User: The target is the calcium binding protein from Anabaena CcbP, from Halobacteria, possibly a single domain of it.

Target sequence: MTDRDEEREERIEMEIIVDAYTQDEQAVGWITYLEETMDFPFEVQCIEELEVSPLKKGETVRVLGMPSVEPSLRQQFVTIEWNDRKLGVPLKQLEPVEASDDTEQAVSDWHYWLNR

Starting nanobody, numbered sequentially along the chain: DVQLVESGGGLVQAGGSLRLSCAASGFTLHSLASYWGRQAPGKGREWVSGIFGSDGSTAYASSVKGRFTISRDNAKNTLYLQMNNLKPEDTALYYCAKYVKENGRLGAYWGQGTQVTVSS

Reply: All structures and binding effects discussed here are predicted by computation rather than measured in a laboratory.

User: Round 1 changes the binder's Ser54 to Arg in CDR2 and Ala108 to Leu in CDR3. The serine grazes target Glu35, and the alanine grazes target Val18. What happens?

Reply: The design ranks higher, and both mutations carry forward. Arg54 hydrogen-bonds to the backbone of target Glu35, Leu108 brushes target Val18 and Asp19, and binder Lys101 gains a salt bridge to target Glu36. Positive charge may suit this acidic helix, though neither mutation is isolated.

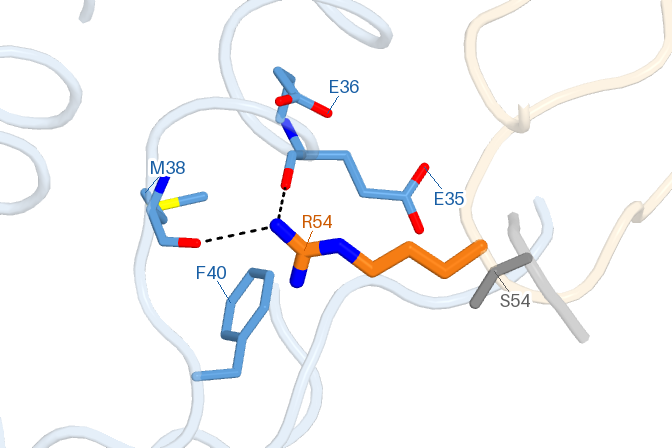
Ser54 to Arg near target Glu35 and Glu36, with the old side chain gray, the new one orange and target residues blue. Throughout, dashed lines are the polar contacts of just the one model drawn; some don't hold up in repeat predictions, and the text doesn't count them.

User: Round 2 tries Phe52 to Leu in CDR2, where the ring rests on target Val28 and Pro71.

Reply: It ranks about the same, so Phe52 stays. Leucine keeps both contacts, suggesting that this nonpolar patch does not require an aromatic ring.

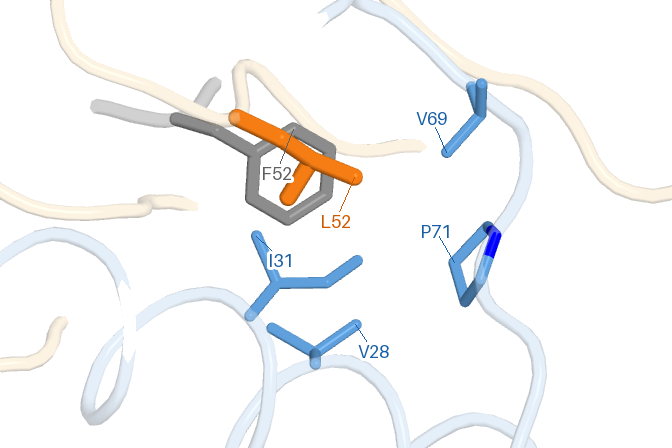
Phe52 to Leu beside target Val28, Ile31 and Pro71.

User: Round 3 pairs Ser31 to Gly in CDR1 with Arg54 to Ser. Ser31 has no stable contact, while Arg54 bonds to target Glu35's backbone.

Reply: The ranking holds level, and neither is adopted. Gly31 stays clear of the target and Ser54 only skims target Glu35, so the arginine's bond seems dispensable.

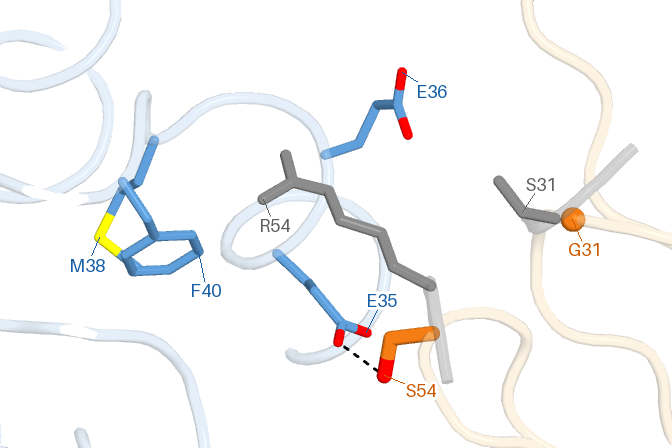
Arg54 to Ser and Ser31 to Gly, with target Glu35 and Glu36.

User: What about Leu106 to Asn in round 4? This CDR3 leucine lies against target Glu15, Thr32 and Tyr33, and its backbone bonds to Glu15.

Reply: The variant is inferior by the score. Asn106 retains only the packing against target Glu15. A small polar amide probably cannot replace leucine's nonpolar cover over target Thr32 and Tyr33.

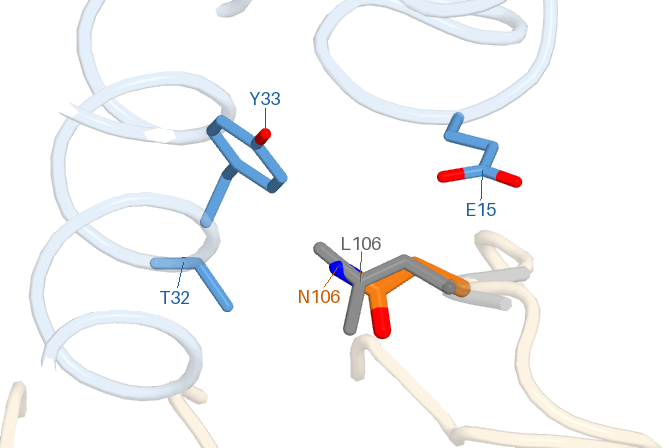
Leu106 to Asn beside target Glu15, Thr32 and Tyr33.

User: Round 5 changes Gly104 to Lys, at a CDR3 position just brushing target Glu15.

Reply: There is no real change in rank, and glycine remains. Lysine also just brushes that glutamate, without forming a salt bridge, while binder Lys101 loses its bridge to target Glu36.

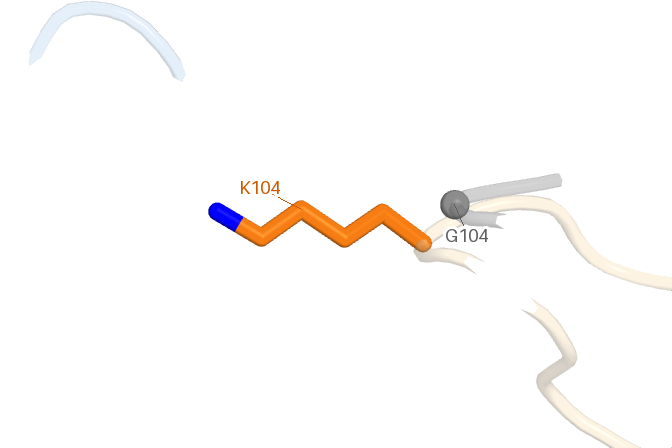
Gly104 to Lys, with no target residue close enough to draw.

User: Round 6 is Asp55 to Leu in CDR2. The aspartate makes faint contact with target Ser68.

Reply: This is superior by the score and becomes the best design so far. Leu55 settles against target Ser68. Binder Trp47 trades target Pro71 for Glu25 and Leu73, and binder Phe52 adds target Ile31. Better packing may help, as may removing a negative charge near an acidic target.

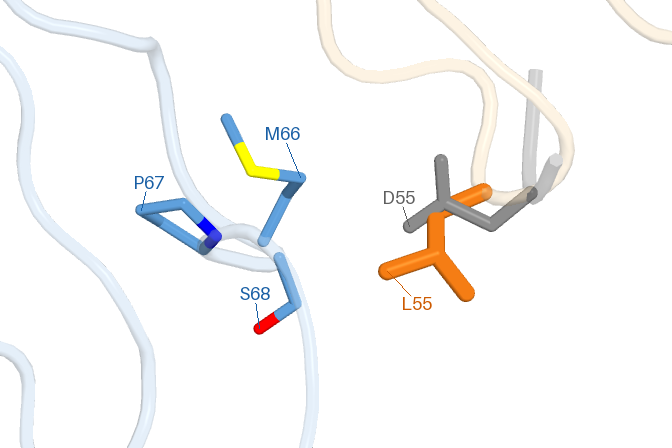
Asp55 to Leu near target Met66, Pro67 and Ser68.

User: Round 7 combines Phe52 to Trp, Tyr99 to Val and Leu106 to Ile. Phe52 covers target Val28, Ile31 and Pro71; Tyr99, in CDR3, covers target Gly29 and Thr32; Leu106 covers target Glu15, Thr32 and Tyr33.

Reply: It ranks far lower. The binder cannot be placed reliably, so there are no new contacts to interpret. Reshaping three packing residues at once may spoil the fit.

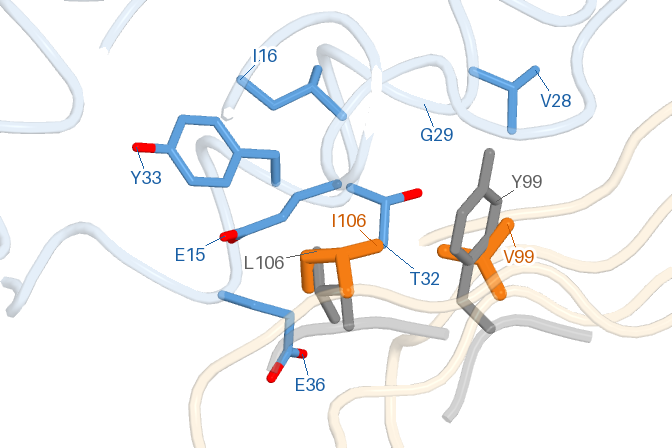
Leu106 to Ile and Tyr99 to Val, with target Gly29, Thr32 and Tyr33.

User: Round 8 alters CDR2 with Gly53 to Asp, Arg54 to Tyr and Ala59 to Arg. The first two currently graze target Glu35, and Ala59 meets target Glu70 and Pro71.

Reply: By the score, this is far inferior. Asp53 finds no lasting partner, Tyr54 leans on target Glu35, and Arg59 forms a salt bridge to that glutamate and bonds to the target backbone at Pro67 and Val69. Binder Trp47 loses target Glu25 and Leu73. The added acid or the arginine's bulk could outweigh the new bonds.

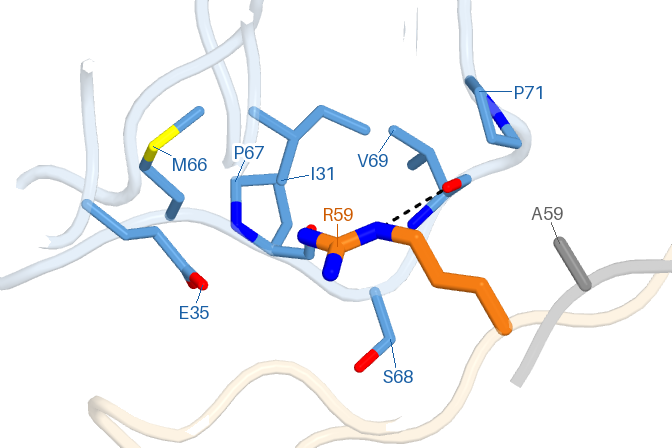
Ala59 to Arg among target Ile31, Glu35, Pro67 and Val69.

User: Round 9 makes Tyr35 to Ile in CDR1, Phe52 to Val, and Arg105 to Lys in CDR3. Both rings touch target Val28, Phe52 also reaches target Ile31 and Pro71, and Arg105 skims target Met14 and Glu15.

Reply: The combination ranks lower. Ile35 keeps target Val28 and Lys105 lies against target Glu15, but Val52 loses target Ile31 and Pro71. Valine may be too short to span the patch, although the other mutations could contribute.

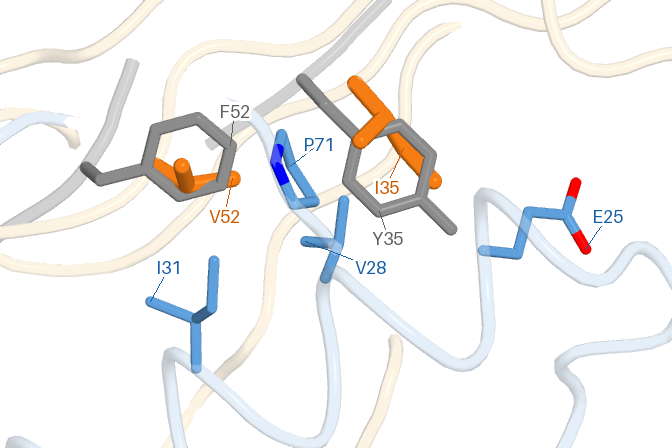
Phe52 to Val and Tyr35 to Ile, with target Val28, Ile31 and Pro71.

User: Round 10 tries His30 to Gly, at a CDR1 position without persistent target contact.

Reply: The rank is essentially unchanged, and histidine stays. Glycine makes no lasting contact either, as expected outside the interface.

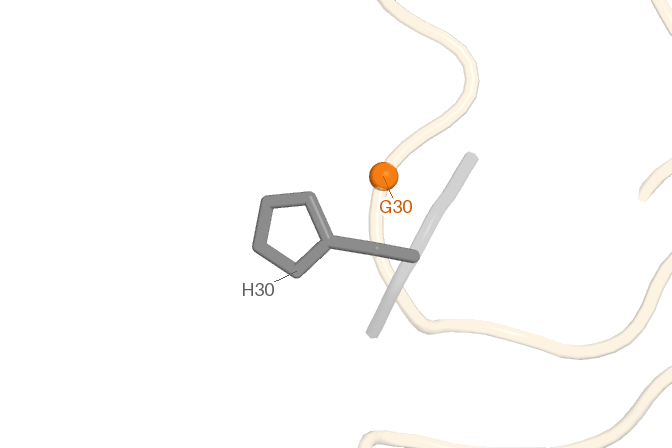
His30 to Gly, with no target residue within drawing range.

User: Round 11 joins Gly53 to Met with Leu106 to Arg. The glycine grazes target Glu35, and the leucine covers target Glu15, Thr32 and Tyr33.

Reply: It ranks lower. Met53 finds no stable contact, while Arg106 hydrogen-bonds to target Thr32 and the Glu15 backbone and pairs with target Glu36. The binder shifts, and its framework Arg45 loses target Asp19 and Tyr21. The new polar bonds may come at the expense of the fit elsewhere.

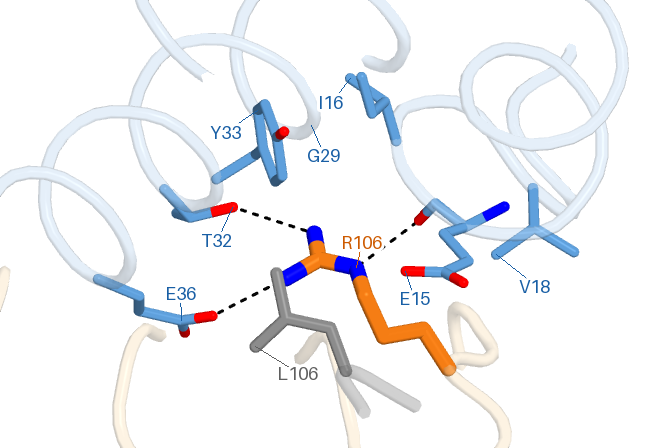
Leu106 to Arg among target Glu15, Thr32, Tyr33 and Glu36.

User: Round 12 combines Leu106 to Arg, on that same patch, with Arg54 to Ser, where the arginine lightly touches target Glu35.

Reply: This too is inferior by the score. Ser54 loses touch, and Arg106 makes similar bonds and even keeps target Tyr33, yet binder Arg45 again loses target Asp19 and Tyr21. Since Ser54 is tolerated in round 3, Arg106 is the likelier cause.

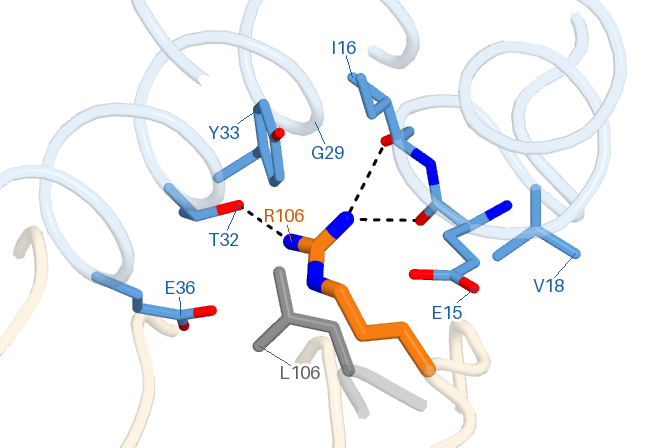
Leu106 to Arg with target Glu15, Ile16, Tyr33 and Glu36.

User: Round 13 makes Leu32 to Val in CDR1 and Ser57 to His in CDR2. Leu32 rests on target Thr32 and Glu36, and Ser57 skims the target loop from Pro67 to Pro71.

Reply: The pair ranks lower. Val32 keeps only target Glu36, His57 hydrogen-bonds to target Glu35, and binder Trp47 loses target Glu25 and Leu73. Lost packing may be responsible, through either mutation.

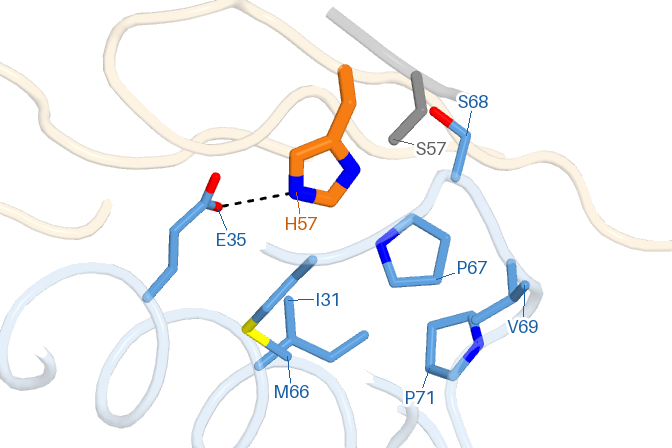
Ser57 to His near target Glu35, Pro67 and Ser68.

User: Round 14 brings Gly53 to Lys, Leu55 to Lys and Tyr99 to Trp. Gly53 grazes target Glu35, Leu55 meets target Ser68, and Tyr99 covers target Gly29 and Thr32.

Reply: The result is far inferior by the score. Lys53 forms a salt bridge with target Glu36, but Lys55 loses contact and Trp99 exchanges target Thr32 for Val28. Extra positive charge apparently cannot make up for the disturbed packing.

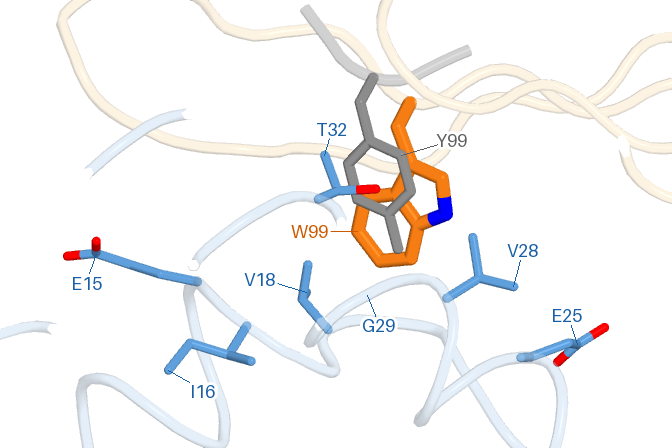
Tyr99 to Trp beside target Val28, Gly29 and Thr32.

User: Round 15 revisits Phe52 to Leu, now that the ring touches target Ile31 as well as Val28 and Pro71.

Reply: The two rank about equally, so phenylalanine remains. Leu52 holds all three contacts, suggesting that it has the reach valine lacks.

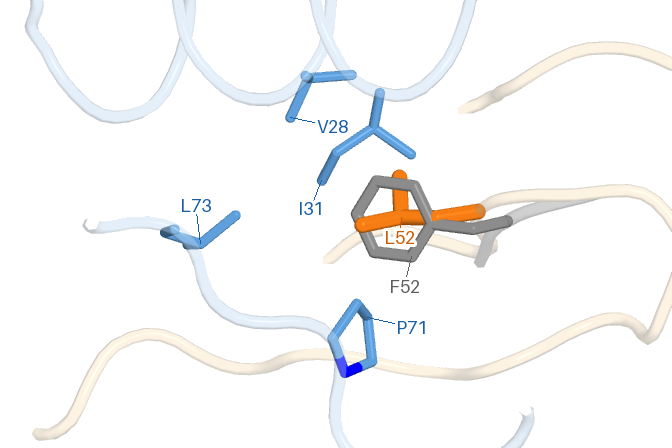
Phe52 to Leu with target Val28, Ile31, Pro71 and Leu73.

User: Round 16 tries Ser31 to Gly, Ser34 to Ala and Leu55 to Gly. Neither CDR1 serine has a regular partner, and Leu55 lies against target Ser68.

Reply: This design ranks far lower. Gly31 just brushes target Glu36, while Ala34 and Gly55 make no stable contact. Binder Trp47 also loses target Leu73, and binder Phe52 loses target Pro71. Removing the leucine plausibly costs packing and loosens CDR2, though Ala34 may share the blame.

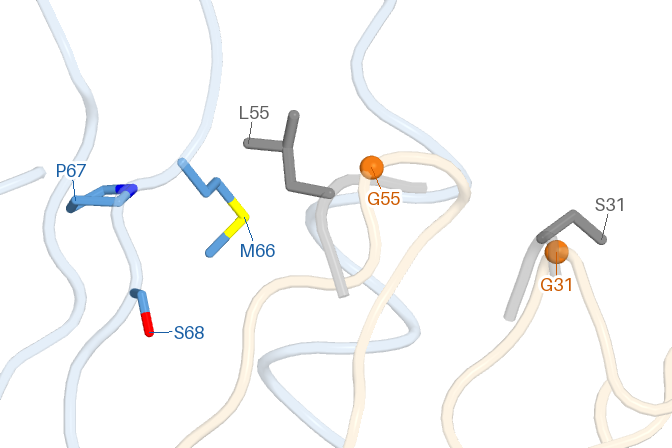
Leu55 to Gly and Ser31 to Gly, with target Met66, Pro67 and Ser68.

User: Round 17 pairs Phe52 to Trp, over target Val28, Ile31 and Pro71, with Leu106 to Asn, over target Glu15, Thr32 and Tyr33.

Reply: It falls far below the best design so far. The binder shifts, Trp52 leaves target Val28 and Pro71 for Glu35 and the loop around Ser68, and Asn106 keeps only target Glu15. Asparagine is already unfavorable alone, and the larger ring may add to the damage.

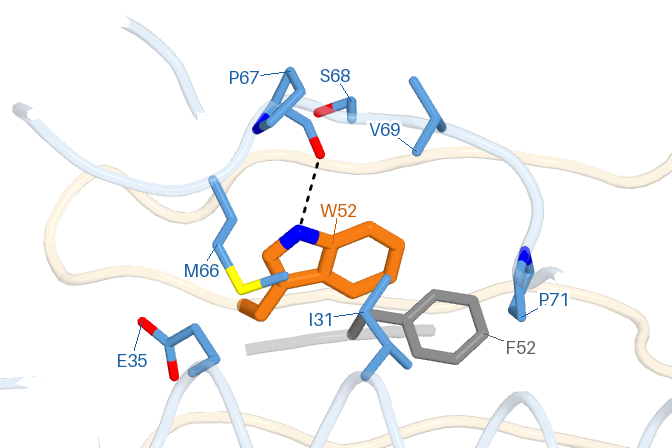
Phe52 to Trp among target Ile31, Glu35, Pro67 and Ser68.

User: Round 18 combines Phe52 to Leu, Ser57 to Gln and Gly107 to Lys. Phe52 covers target Val28, Ile31 and Pro71, Ser57 skims the target loop around Ser68, and Gly107 in CDR3 has no lasting contact.

Reply: It ranks higher, and all three are kept. Leu52 preserves the packing, Gln57 bonds to target Pro67's backbone and rests on target Ser68 and Pro71, and Lys107 has no stable partner. Binder Arg54 also gains a backbone hydrogen bond with target Glu35 and a salt bridge to Glu36. Glutamine's longer reach is a plausible explanation, but its effect is not separated from lysine's charge.

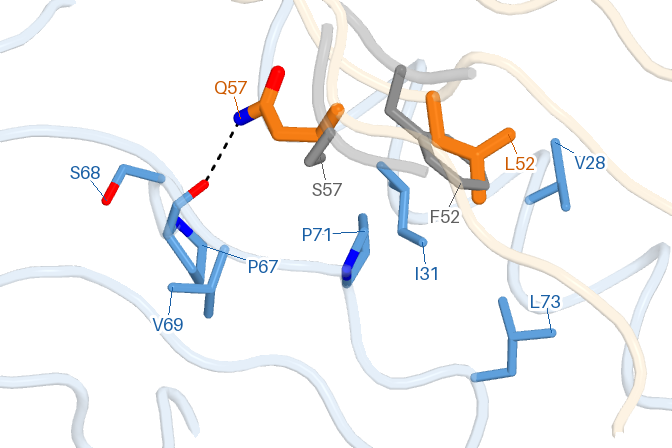
Phe52 to Leu and Ser57 to Gln, with target Val28, Ile31, Pro67, Ser68 and Pro71.

User: Round 19 changes Leu32 to Pro, where the leucine touches target Thr32 and Glu36.

Reply: The ranking hardly moves, and leucine stays. Pro32 keeps only target Glu36, and binder Lys101 swaps its salt bridge to that residue for a bond to its backbone. Leucine's contact with target Thr32 therefore seems expendable.

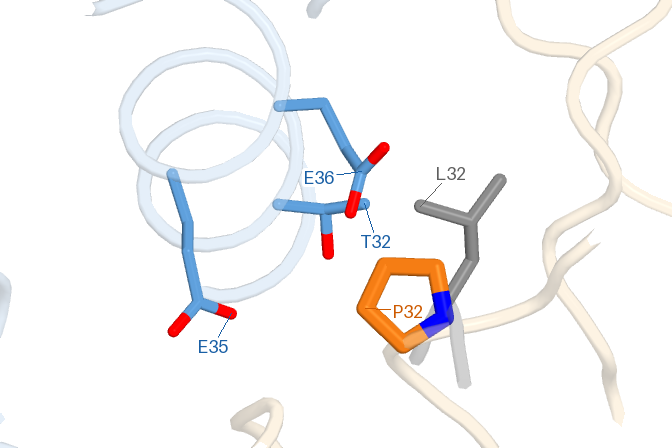
Leu32 to Pro near target Thr32, Glu35 and Glu36.

User: Which design is best overall?

Reply: The round 18 design, which ranks far higher than the start and has a confidently predicted interface. It carries Phe52 to Leu, Ser54 to Arg, Asp55 to Leu, Ser57 to Gln, Gly107 to Lys and Ala108 to Leu.

Final sequence: DVQLVESGGGLVQAGGSLRLSCAASGFTLHSLASYWGRQAPGKGREWVSGILGRLGQTAYASSVKGRFTISRDNAKNTLYLQMNNLKPEDTALYYCAKYVKENGRLKLYWGQGTQVTVSS

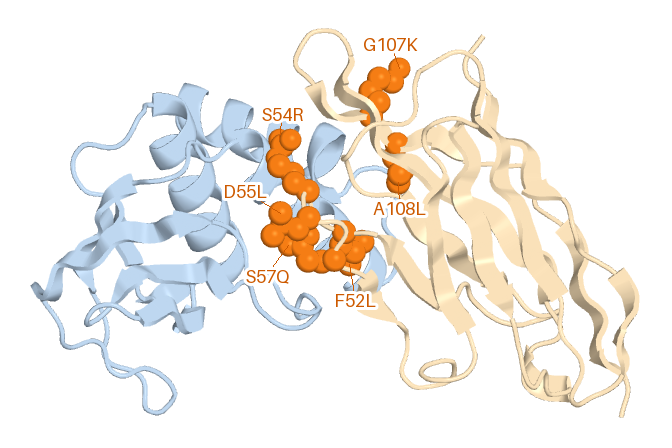
The final complex, with the target pale blue, the binder pale orange and side chains that differ from the start as orange spheres.

User: What does this target want from a binder?

Reply: The predictions favor well-sized nonpolar side chains along the target helix from Val28 to Tyr33. That means leucine at binder position 106 and leucine or phenylalanine at 52, with Tyr35 and Tyr99 retained, although those two are only changed alongside other mutations. Against the target loop around Ser68, they favor binder Leu55 and probably Gln57.

The framework takes part too, with binder Trp47 covering target Val28 and Leu73. Around this packing, binder Arg45 pairs with target Glu25, Lys65 with target Glu70, Arg105 with target Glu15, and Arg54 and Lys101 with target Glu36.

The predictions disfavor asparagine, and probably arginine, at binder position 106. On the weaker evidence of combined mutations, they also disfavor valine or tryptophan at 52 or 99, and glycine or lysine at 55. Although the target is acidic, designs that gain salt bridges while disrupting the central packing rank lower.